# Tuning a nanobody against a HicA family toxin

The starting design is a nanobody modeled against a type II toxin-antitoxin system HicA family toxin from Rhodocyclales. Its three binding loops, CDR1 to CDR3, meet a target helix and a neighboring strand.

Target sequence: MSNKAKQVARLRSLPADFTWDEATRLLKLCGFEQLKSKGGSGRKFRHGSGVKFFAHEPHPEPILKKYALEDLIEALQNAGEIE

Starting nanobody: QVQLQESGGGLVQAGGSLRLSCAASGNISSLGRIGWYRQAPGKERELVASISSLGFIDYADSVKGRFTISRDNAKNTVYLQMNSLKPEDTAVYYCAAILKENLGRDYRYPGNLDYWGQGTQVTVSS

In silico complex, binder last:
């Protein structure tokens, strides 16, 4: 199983400990690039297909909330990177 | 551009039920999450329920077990079934949506929603 496939499987389980670093790595593995931020915690990502994803970088713990994982799954599907 | 049209509001006695509908039209393929929000007099607009294109659902604690959000993709309509209504549920109810391009925004904050309906009044009498 590829590194991308392992990370997708982990994401789909909606784990309580999915980190910001895991999310940004998975986005990069899936062809998303991070766009320049304008300050604050907001971070934007764009896929070559035009699909976008937004998330607040979590503080103080680096753990993403469940809704962000749900939206990440949808964004990856919309980009055609996962089933 | 997208239009959201609410219907189904009205006056109901406490303990009663109402079903709200949110019909989406226009470029509906661009929509991600759709939800219901409410604003009581003198209060801020707050999340009631949300449903994603994948069927992920979230409810405000105050309505869990009483309200049910659902989606009919064939009709491009999202519903809010409101049971066991209380006077505290009295508010203007709004349908709102986040565009797919803005997925990842926290839908619990009304300022993050891209499109809003006009609102429908729900009044629950004691």
């Amino acid at each position: 199983m590829s590194n991308k496939a392992k990370q997708v499987a982990r994401l789909r389980s909606l784990p309580a400990d999915f980190t910001w670093d895991e999310a940004t790595r998975l986005l990069k593995l899936c062809g998303f690039e991070q766009l320049k931020s304008k300050g604050g915690s907001g971070r934007k990502f764009r896929h070559g297909s035009g699909v976008k994803f937004f998330a607040h970088e979590p503080h103080p713990e680096p753990i993403l909330k469940k809704y962000a994982l749900e939206d990440l799954i949808e964004a990856l599907q919309n980009a055609g990177e996962i089933e | 551009q997208v239009q959201l049209q609410e219907s189904g509001g009205g006056l109901v006695q406490a303990g009663g039920s109402l079903r709200l509908s949110c019909a989406a039209s226009g470029n509906i393929s661009s929509l991600g999450r759709i939800g219901w929000y409410r604003q009581a007099p003198g209060k801020e607009r707050e999340l009631v329920a949300s449903i994603s294109s994948l069927g992920f659902i979230d409810y405000a604690d105050s309505v869990k077990g009483r309200f049910t959000i659902s989606r009919d993709n064939a009709k491009n309509t999202v519903y809010l079934q409101m049971n066991s209504l209380k006077p505290e549920d009295t508010a203007v109810y709004y349908c709102a949506a986040i565009l797919k391009e803005n997925l990842g925004r926290d839908y619990r904050y009304p300022g993050n929603l891209d499109y809003w309906g006009q609102g429908t009044q729900v009044t629950v009498s004691s």

Numbering runs sequentially along each chain, without an antibody numbering scheme. In CDR1, Arg33 forms salt bridges with target Glu70 and Asp71. In CDR2, Ser53 hydrogen-bonds to target Glu74, while Leu54 and Phe56 lie against the helix. In CDR3, Leu103 makes a backbone hydrogen bond with target Phe54 on the strand, Gly104 hydrogen-bonds to target Asp71, and Asp106 and Tyr107 rest on target Tyr67.

All structures here are computed, so every effect on binding is a prediction, not a measurement. Each mutant is made from and compared with the incumbent, the best design so far.

## Mutant 1

The nanobody's Phe56, in CDR2, rests against target Leu14 and Glu70. What happens with leucine in place of Phe56?

Result: The mutation is predicted to impair binding severely, and the starting design remains the incumbent. No reliable bound arrangement emerges. Leucine keeps the hydrophobic character, so the size and flat shape of the phenyl ring probably matter.

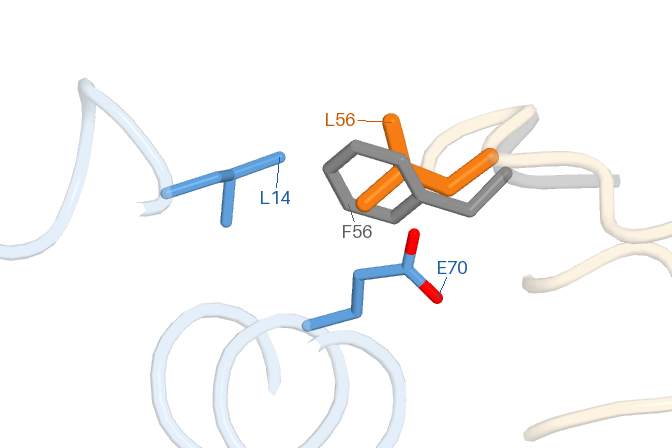
Leucine in place of Phe56, with the old side chain in gray, the new one in orange, and target Leu14 and Glu70 in blue. Dashes in these pictures mark polar contacts in a single prediction; the text counts only contacts that most of the models share.

## Mutant 2

Pro110, in CDR3, has no consistent contact with the target. What is the effect of leucine in place of Pro110?

Result: This mutation is expected to enhance affinity and is carried forward. Leucine makes no lasting contact either, and nanobody Arg105 now lies near the similarly charged target Lys44. Neither fact explains the gain, though removing proline's backbone constraint may let the loop settle differently.

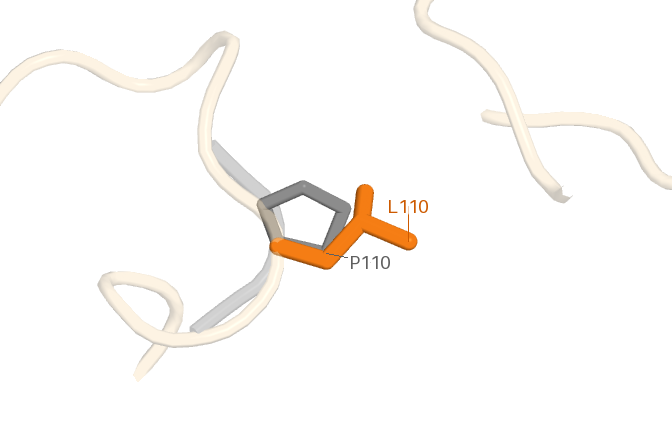
Leucine in place of Pro110, with no target residue near enough to show.

## Mutant 3

In the new incumbent, Phe56 still touches target Leu14 and Glu70. How does isoleucine in place of Phe56 fare?

Result: A large loss of affinity is expected, so phenylalanine stays. Again the nanobody cannot be placed on the target with confidence. A branched aliphatic group seems a poor substitute for the ring.

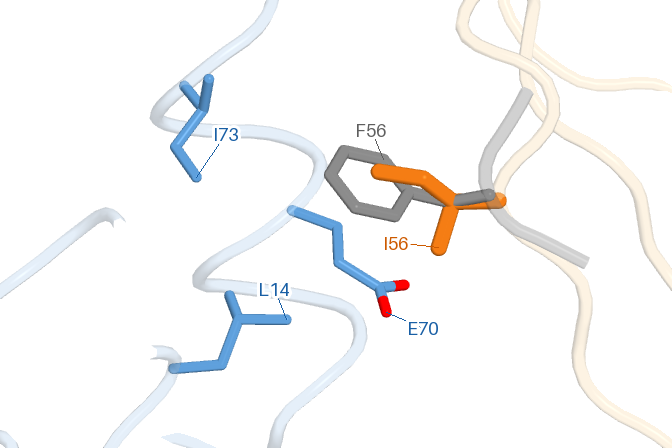
Isoleucine in place of Phe56, beside target Leu14, Glu70 and Ile73.

## Mutant 4

Leu103, in CDR3, bonds backbone to backbone with target Phe54 and leans on target Asp71 and Glu74. What does isoleucine in place of Leu103 do?

Result: It is predicted to destabilize the complex and is dropped. The old contacts survive, and target Ala75 joins them. An extra contact need not mean a better fit: branching next to the backbone may be awkward between strand and helix.

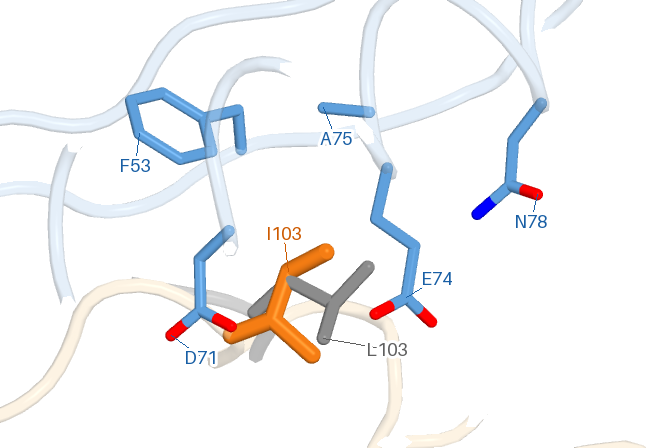
Isoleucine in place of Leu103, among target Phe53, Asp71, Glu74, Ala75 and Asn78.

## Mutant 5

Arg105, in CDR3, lies against target Phe54, with its positive charge close to target Lys44. What follows from alanine in place of Arg105?

Result: The mutation is predicted to impair binding, and the incumbent holds. Alanine still touches target Phe54 and removes the pairing of like charges. A methyl group probably covers too little of the aromatic ring for that relief to pay off.

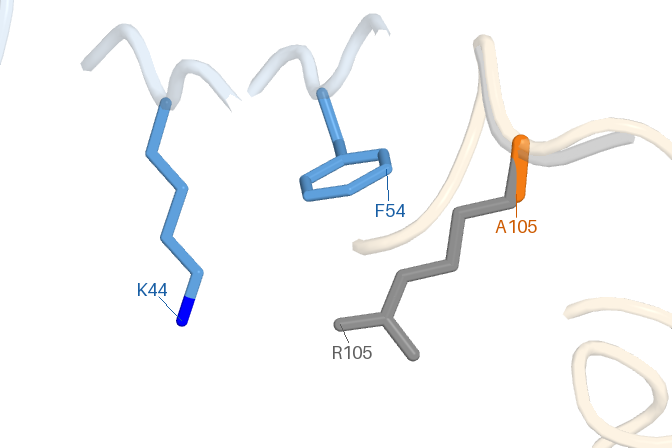
Alanine in place of Arg105, near target Lys44 and Phe54.

## Mutant 6

Arg108, in CDR3, starts out near target Lys65 but has no regular partner on the target in the incumbent. What happens with isoleucine in place of Arg108?

Result: Affinity is expected to fall sharply, so arginine stays. Isoleucine finds no partner either, and nanobody Arg105 no longer sits near target Lys44. The contacts do not account for the loss, which may come from a change in loop shape.

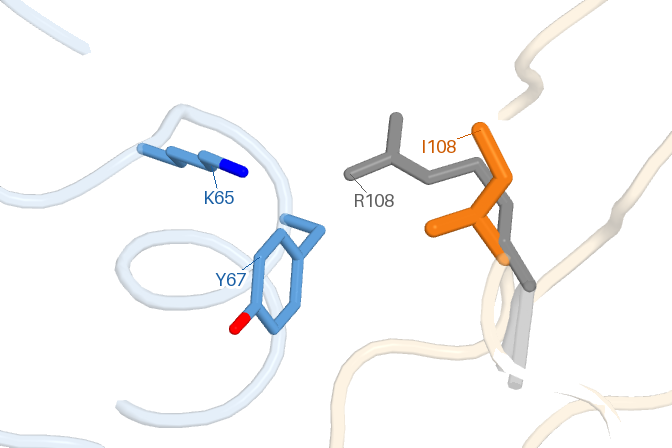
Isoleucine in place of Arg108, with target Lys65 and Tyr67.

## Mutant 7

Phe56 continues to lie on target Leu14 and Glu70. How does tryptophan in place of Phe56 fare?

Result: The mutation is predicted to destabilize the complex greatly and is discarded. Tryptophan touches target Glu70 and Ile73 but not Leu14, and nanobody Leu54 loses its contact with target Ile73. The larger ring may crowd its neighbor, which suggests that being aromatic is not enough here.

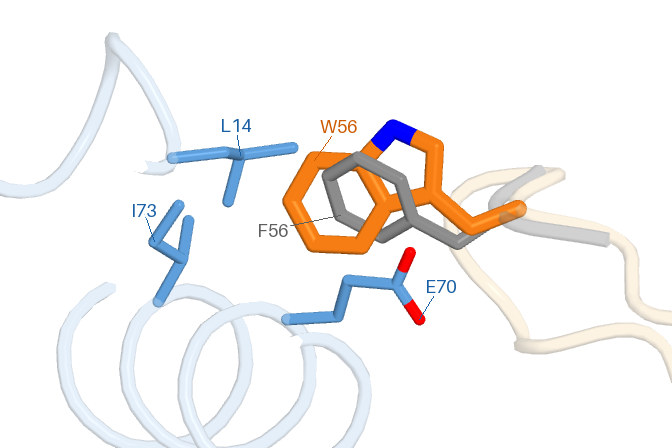
Tryptophan in place of Phe56, beside target Leu14, Glu70 and Ile73.

## Mutant 8

Arg105 still rests on target Phe54, close to target Lys44. What is the effect of lysine in place of Arg105?

Result: Lysine is predicted to improve binding, and this mutant becomes the incumbent. Contact with target Phe54 persists, while the close approach to target Lys44 disappears. Lysine plausibly keeps a long hydrocarbon stretch against the ring while holding its charge farther from the repelling one.

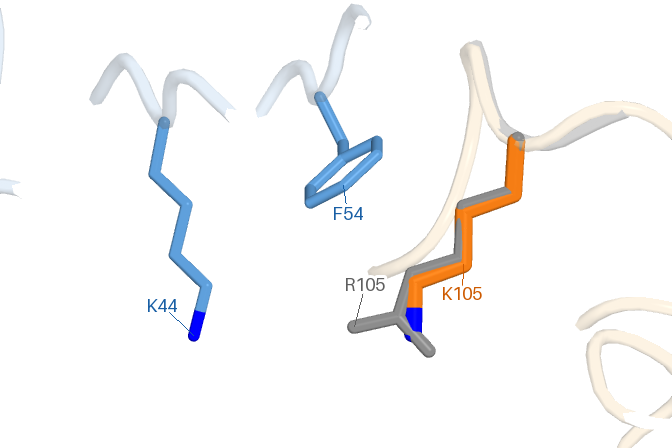
Lysine in place of Arg105, near target Lys44 and Phe54.

## Mutant 9

Gly32, in CDR1, only grazes target Glu74. What does tryptophan in place of Gly32 do?

Result: The mutation is expected to enhance affinity and joins Leu110 and Lys105 in the incumbent. The ring settles against target Asp71 and Glu74. That glutamate gains hydrogen bonds from nanobody Ser52 and from the backbones of Ser53 and Leu54. Meanwhile, nanobody Arg33 loses both salt bridges, and Leu54 leaves target Ile73. Filling the space beside the helix and surrounding the glutamate with donors apparently outweighs those losses.

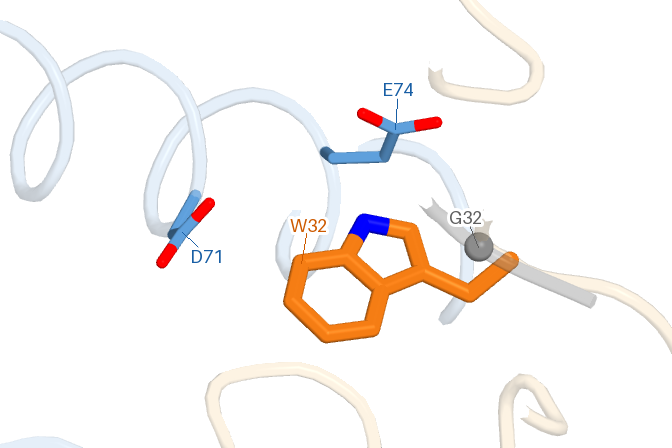
Tryptophan in place of Gly32, against target Asp71 and Glu74.

## Mutant 10

Ser52, in CDR2, now hydrogen-bonds to target Glu74. What follows from asparagine in place of Ser52?

Result: The mutation is predicted to impair binding heavily, so serine stays. Asparagine keeps its own bond to target Glu74, but that glutamate loses the backbone bonds from nanobody Ser53 and Leu54 and its contact with Trp32. The longer side chain probably displaces it from this snug site.

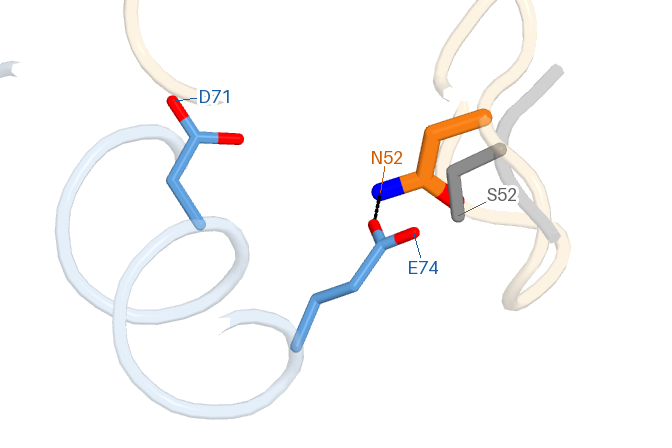
Asparagine in place of Ser52, near target Asp71 and Glu74.

## Mutant 11

Leu103 now nestles among target Phe53, Glu74, Ala75 and Asn78, still bonded to the backbone of target Phe54. What happens with tyrosine in place of Leu103?

Result: This mutation is expected to reduce affinity substantially and is set aside. Tyrosine retains those contacts and reaches target Val51, but nanobody Lys100 loses touch with target Asn78. The pocket seems suited to leucine's shape and too tight for a rigid ring with a polar tip.

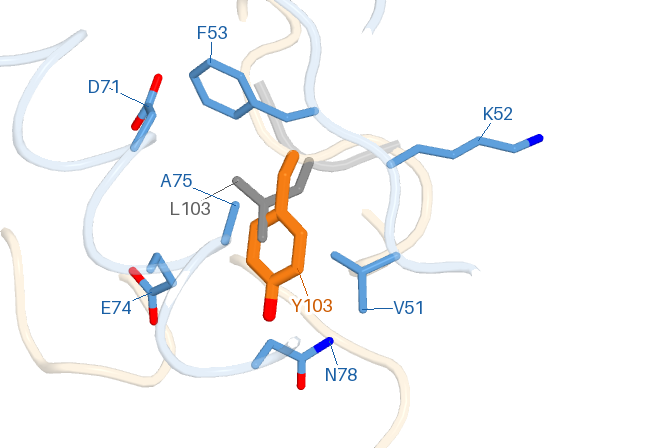
Tyrosine in place of Leu103, among target residues including Val51, Phe53, Glu74, Ala75 and Asn78.

## Mutant 12

Ser52 still donates its hydrogen bond to target Glu74. How does threonine in place of Ser52 fare?

Result: Predicted binding is essentially unchanged, and the incumbent keeps its place. Threonine preserves the bond and also presses against target Glu74, as nanobody Phe56 now does. Nanobody Arg33 regains its salt bridge with target Asp71, but Ser53 loses its backbone bond to the glutamate. These changes appear to cancel, with the short hydroxyl side chain still doing its job.

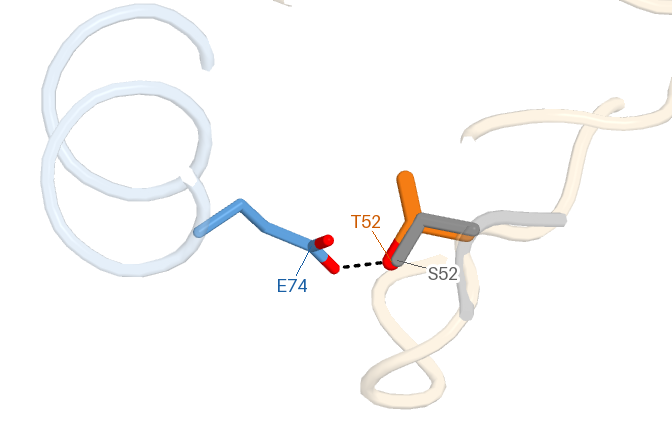
Threonine in place of Ser52, beside target Glu74.

## Mutant 13

The nanobody's Leu54, in CDR2, touches target Glu74 and Gln77 and bonds to that glutamate through its backbone. What is the effect of phenylalanine in place of Leu54?

Result: The mutation is predicted to destabilize the complex, so leucine stays. The ring touches the same residues, but the backbone hydrogen bond is gone. Making room for extra bulk may shift the loop away from the carboxylate.

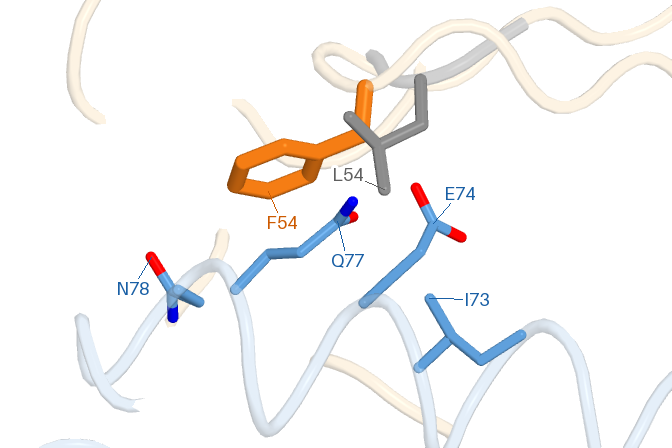
Phenylalanine in place of nanobody Leu54, near target Ile73, Glu74, Gln77 and Asn78.

## Mutant 14

Glu101, in CDR3, just brushes target Lys52 and Phe54. What does arginine in place of Glu101 do?

Result: Expected affinity stays about level, and the mutation is not adopted. Arginine makes the same glancing contacts. Since reversing the charge matters so little, any attraction between the glutamate and target Lys52 is probably weak.

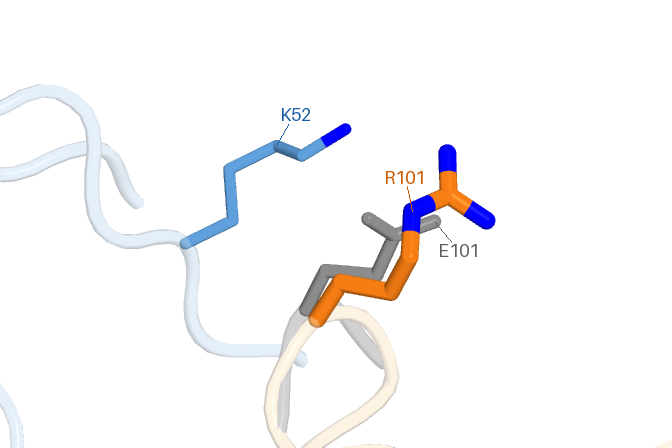
Arginine in place of Glu101, near target Lys52.

## Mutant 15

Glu101 remains at the fringe of target Lys52 and Phe54. What follows from glutamine in place of Glu101?

Result: No appreciable change in binding is predicted, and the incumbent stands. Glutamine also only skims those residues. Negative, positive and neutral side chains perform alike, as would suit a position facing mostly solvent.

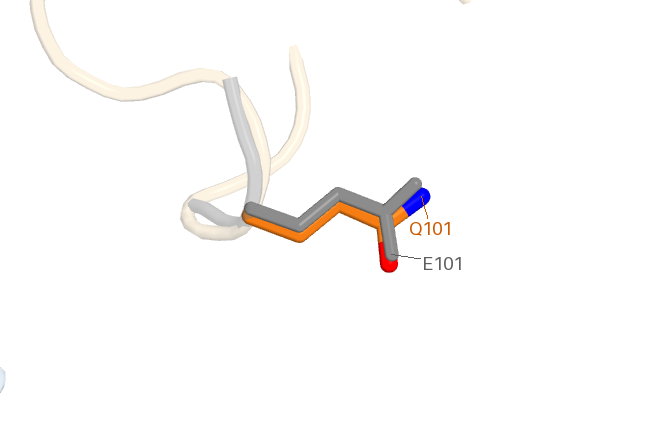
Glutamine in place of Glu101, with no target residue near enough to show.

## Mutant 16

Gly104, in CDR3, now makes only faint contact with target Phe53, Phe54 and Asp71. What happens with proline in place of Gly104?

Result: Proline is predicted to impair binding drastically and is rejected. The model yields no trustworthy placement of the nanobody. Proline restricts backbone angles, adds bulk and removes an amide hydrogen, any of which could disturb the loop beside Leu103.

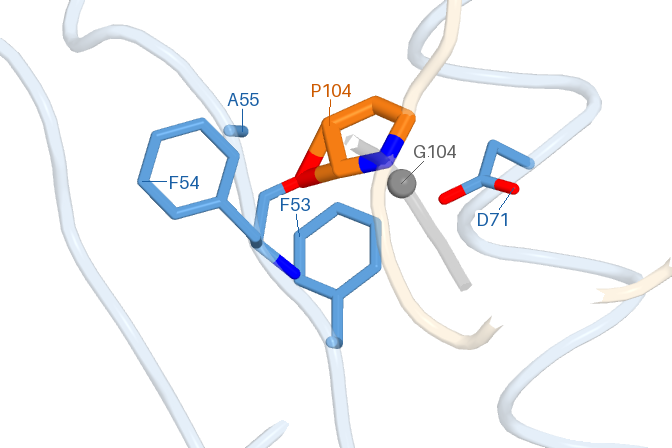
Proline in place of Gly104, near target Phe53, Phe54, Ala55 and Asp71.

## Mutant 17

Lys105 lies against target Phe54. How does isoleucine in place of Lys105 fare?

Result: A steep drop in affinity is expected, so lysine stays. Isoleucine still meets target Phe54, while nanobody Phe56 loses contact with target Ile73. Branching next to the backbone may alter how the nanobody sits, offsetting any benefit of a hydrophobic group on the ring.

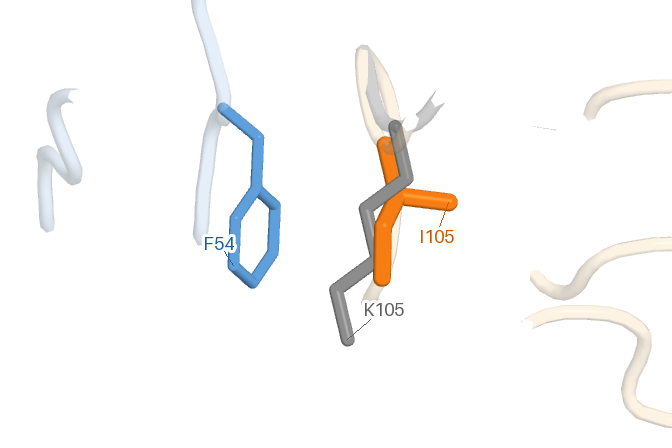
Isoleucine in place of Lys105, beside target Phe54.

## Mutant 18

Lys100, in CDR3, rests on target Asn78. What is the effect of serine in place of Lys100?

Result: The mutation is expected to reduce affinity and is not kept. Serine scarcely reaches target Lys52 and Asn78, and nanobody Leu103 also loses contact with that asparagine. Lysine's length probably helps close this edge of the interface.

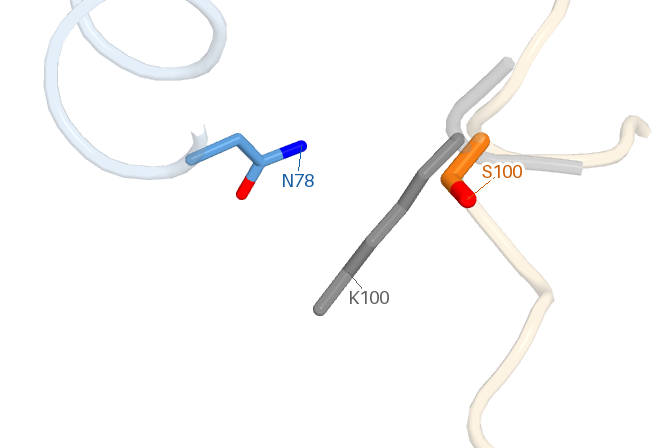
Serine in place of Lys100, near target Asn78.

## Mutant 19

Lys105 still leans on target Phe54. What does threonine in place of Lys105 do?

Result: Threonine is predicted to destabilize the complex markedly, and the incumbent holds. Contact with target Phe54 remains, but nanobody Leu103 parts from target Asn78. Threonine and isoleucine both branch at the beta carbon and both cost more than alanine, suggesting that shape matters here as well as length and charge.

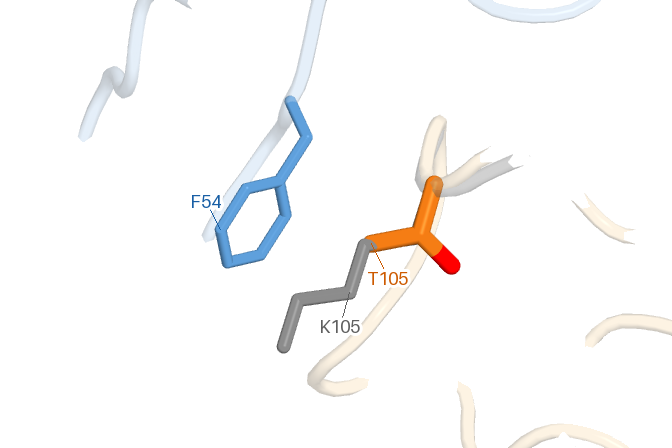
Threonine in place of Lys105, beside target Phe54.

## What this target wants from a binder

The best design is mutant 9, with tryptophan in place of Gly32, lysine in place of Arg105 and leucine in place of Pro110. Its interface is modeled with confidence, and it is predicted to bind far better than the starting design.

Final nanobody: QVQLQESGGGLVQAGGSLRLSCAASGNISSLWRIGWYRQAPGKERELVASISSLGFIDYADSVKGRFTISRDNAKNTVYLQMNSLKPEDTAVYYCAAILKENLGKDYRYLGNLDYWGQGTQVTVSS

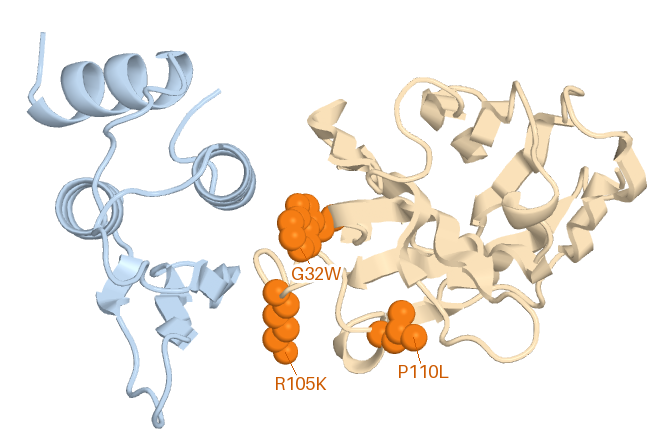
The whole final complex, with the target in pale blue, the nanobody in pale orange and the side chains that differ from the start as orange spheres.

On the helix, the predictions favor surrounding target Glu74 with hydrogen-bond donors: a small hydroxyl at nanobody position 52, the side chain and backbone of Ser53, and the backbone of Leu54. They also favor Trp32 over target Asp71 and Glu74, and Phe56 against target Glu70 and Ile73. Smaller aliphatic groups and a larger ring both fare badly at nanobody position 56.

Toward the strand, they favor Leu103, which fits among target Phe53, Glu74, Ala75 and Asn78 while bonding to the backbone of target Phe54. Long, flexible lysines suit nanobody positions 105 and 100, against target Phe54 and Asn78 respectively. Leu110 and Arg108 are preferred despite lacking stable target contacts, and nanobody position 101 tolerates either charge or none.

In the nanobody, the predictions argue against asparagine at 52, aromatic rings at 54 or 103, proline at 104, short side chains at 100 or 105, and beta-branching at 103 or 105. They favor preserving the fit around target Glu74 and Phe54 over simply adding contacts.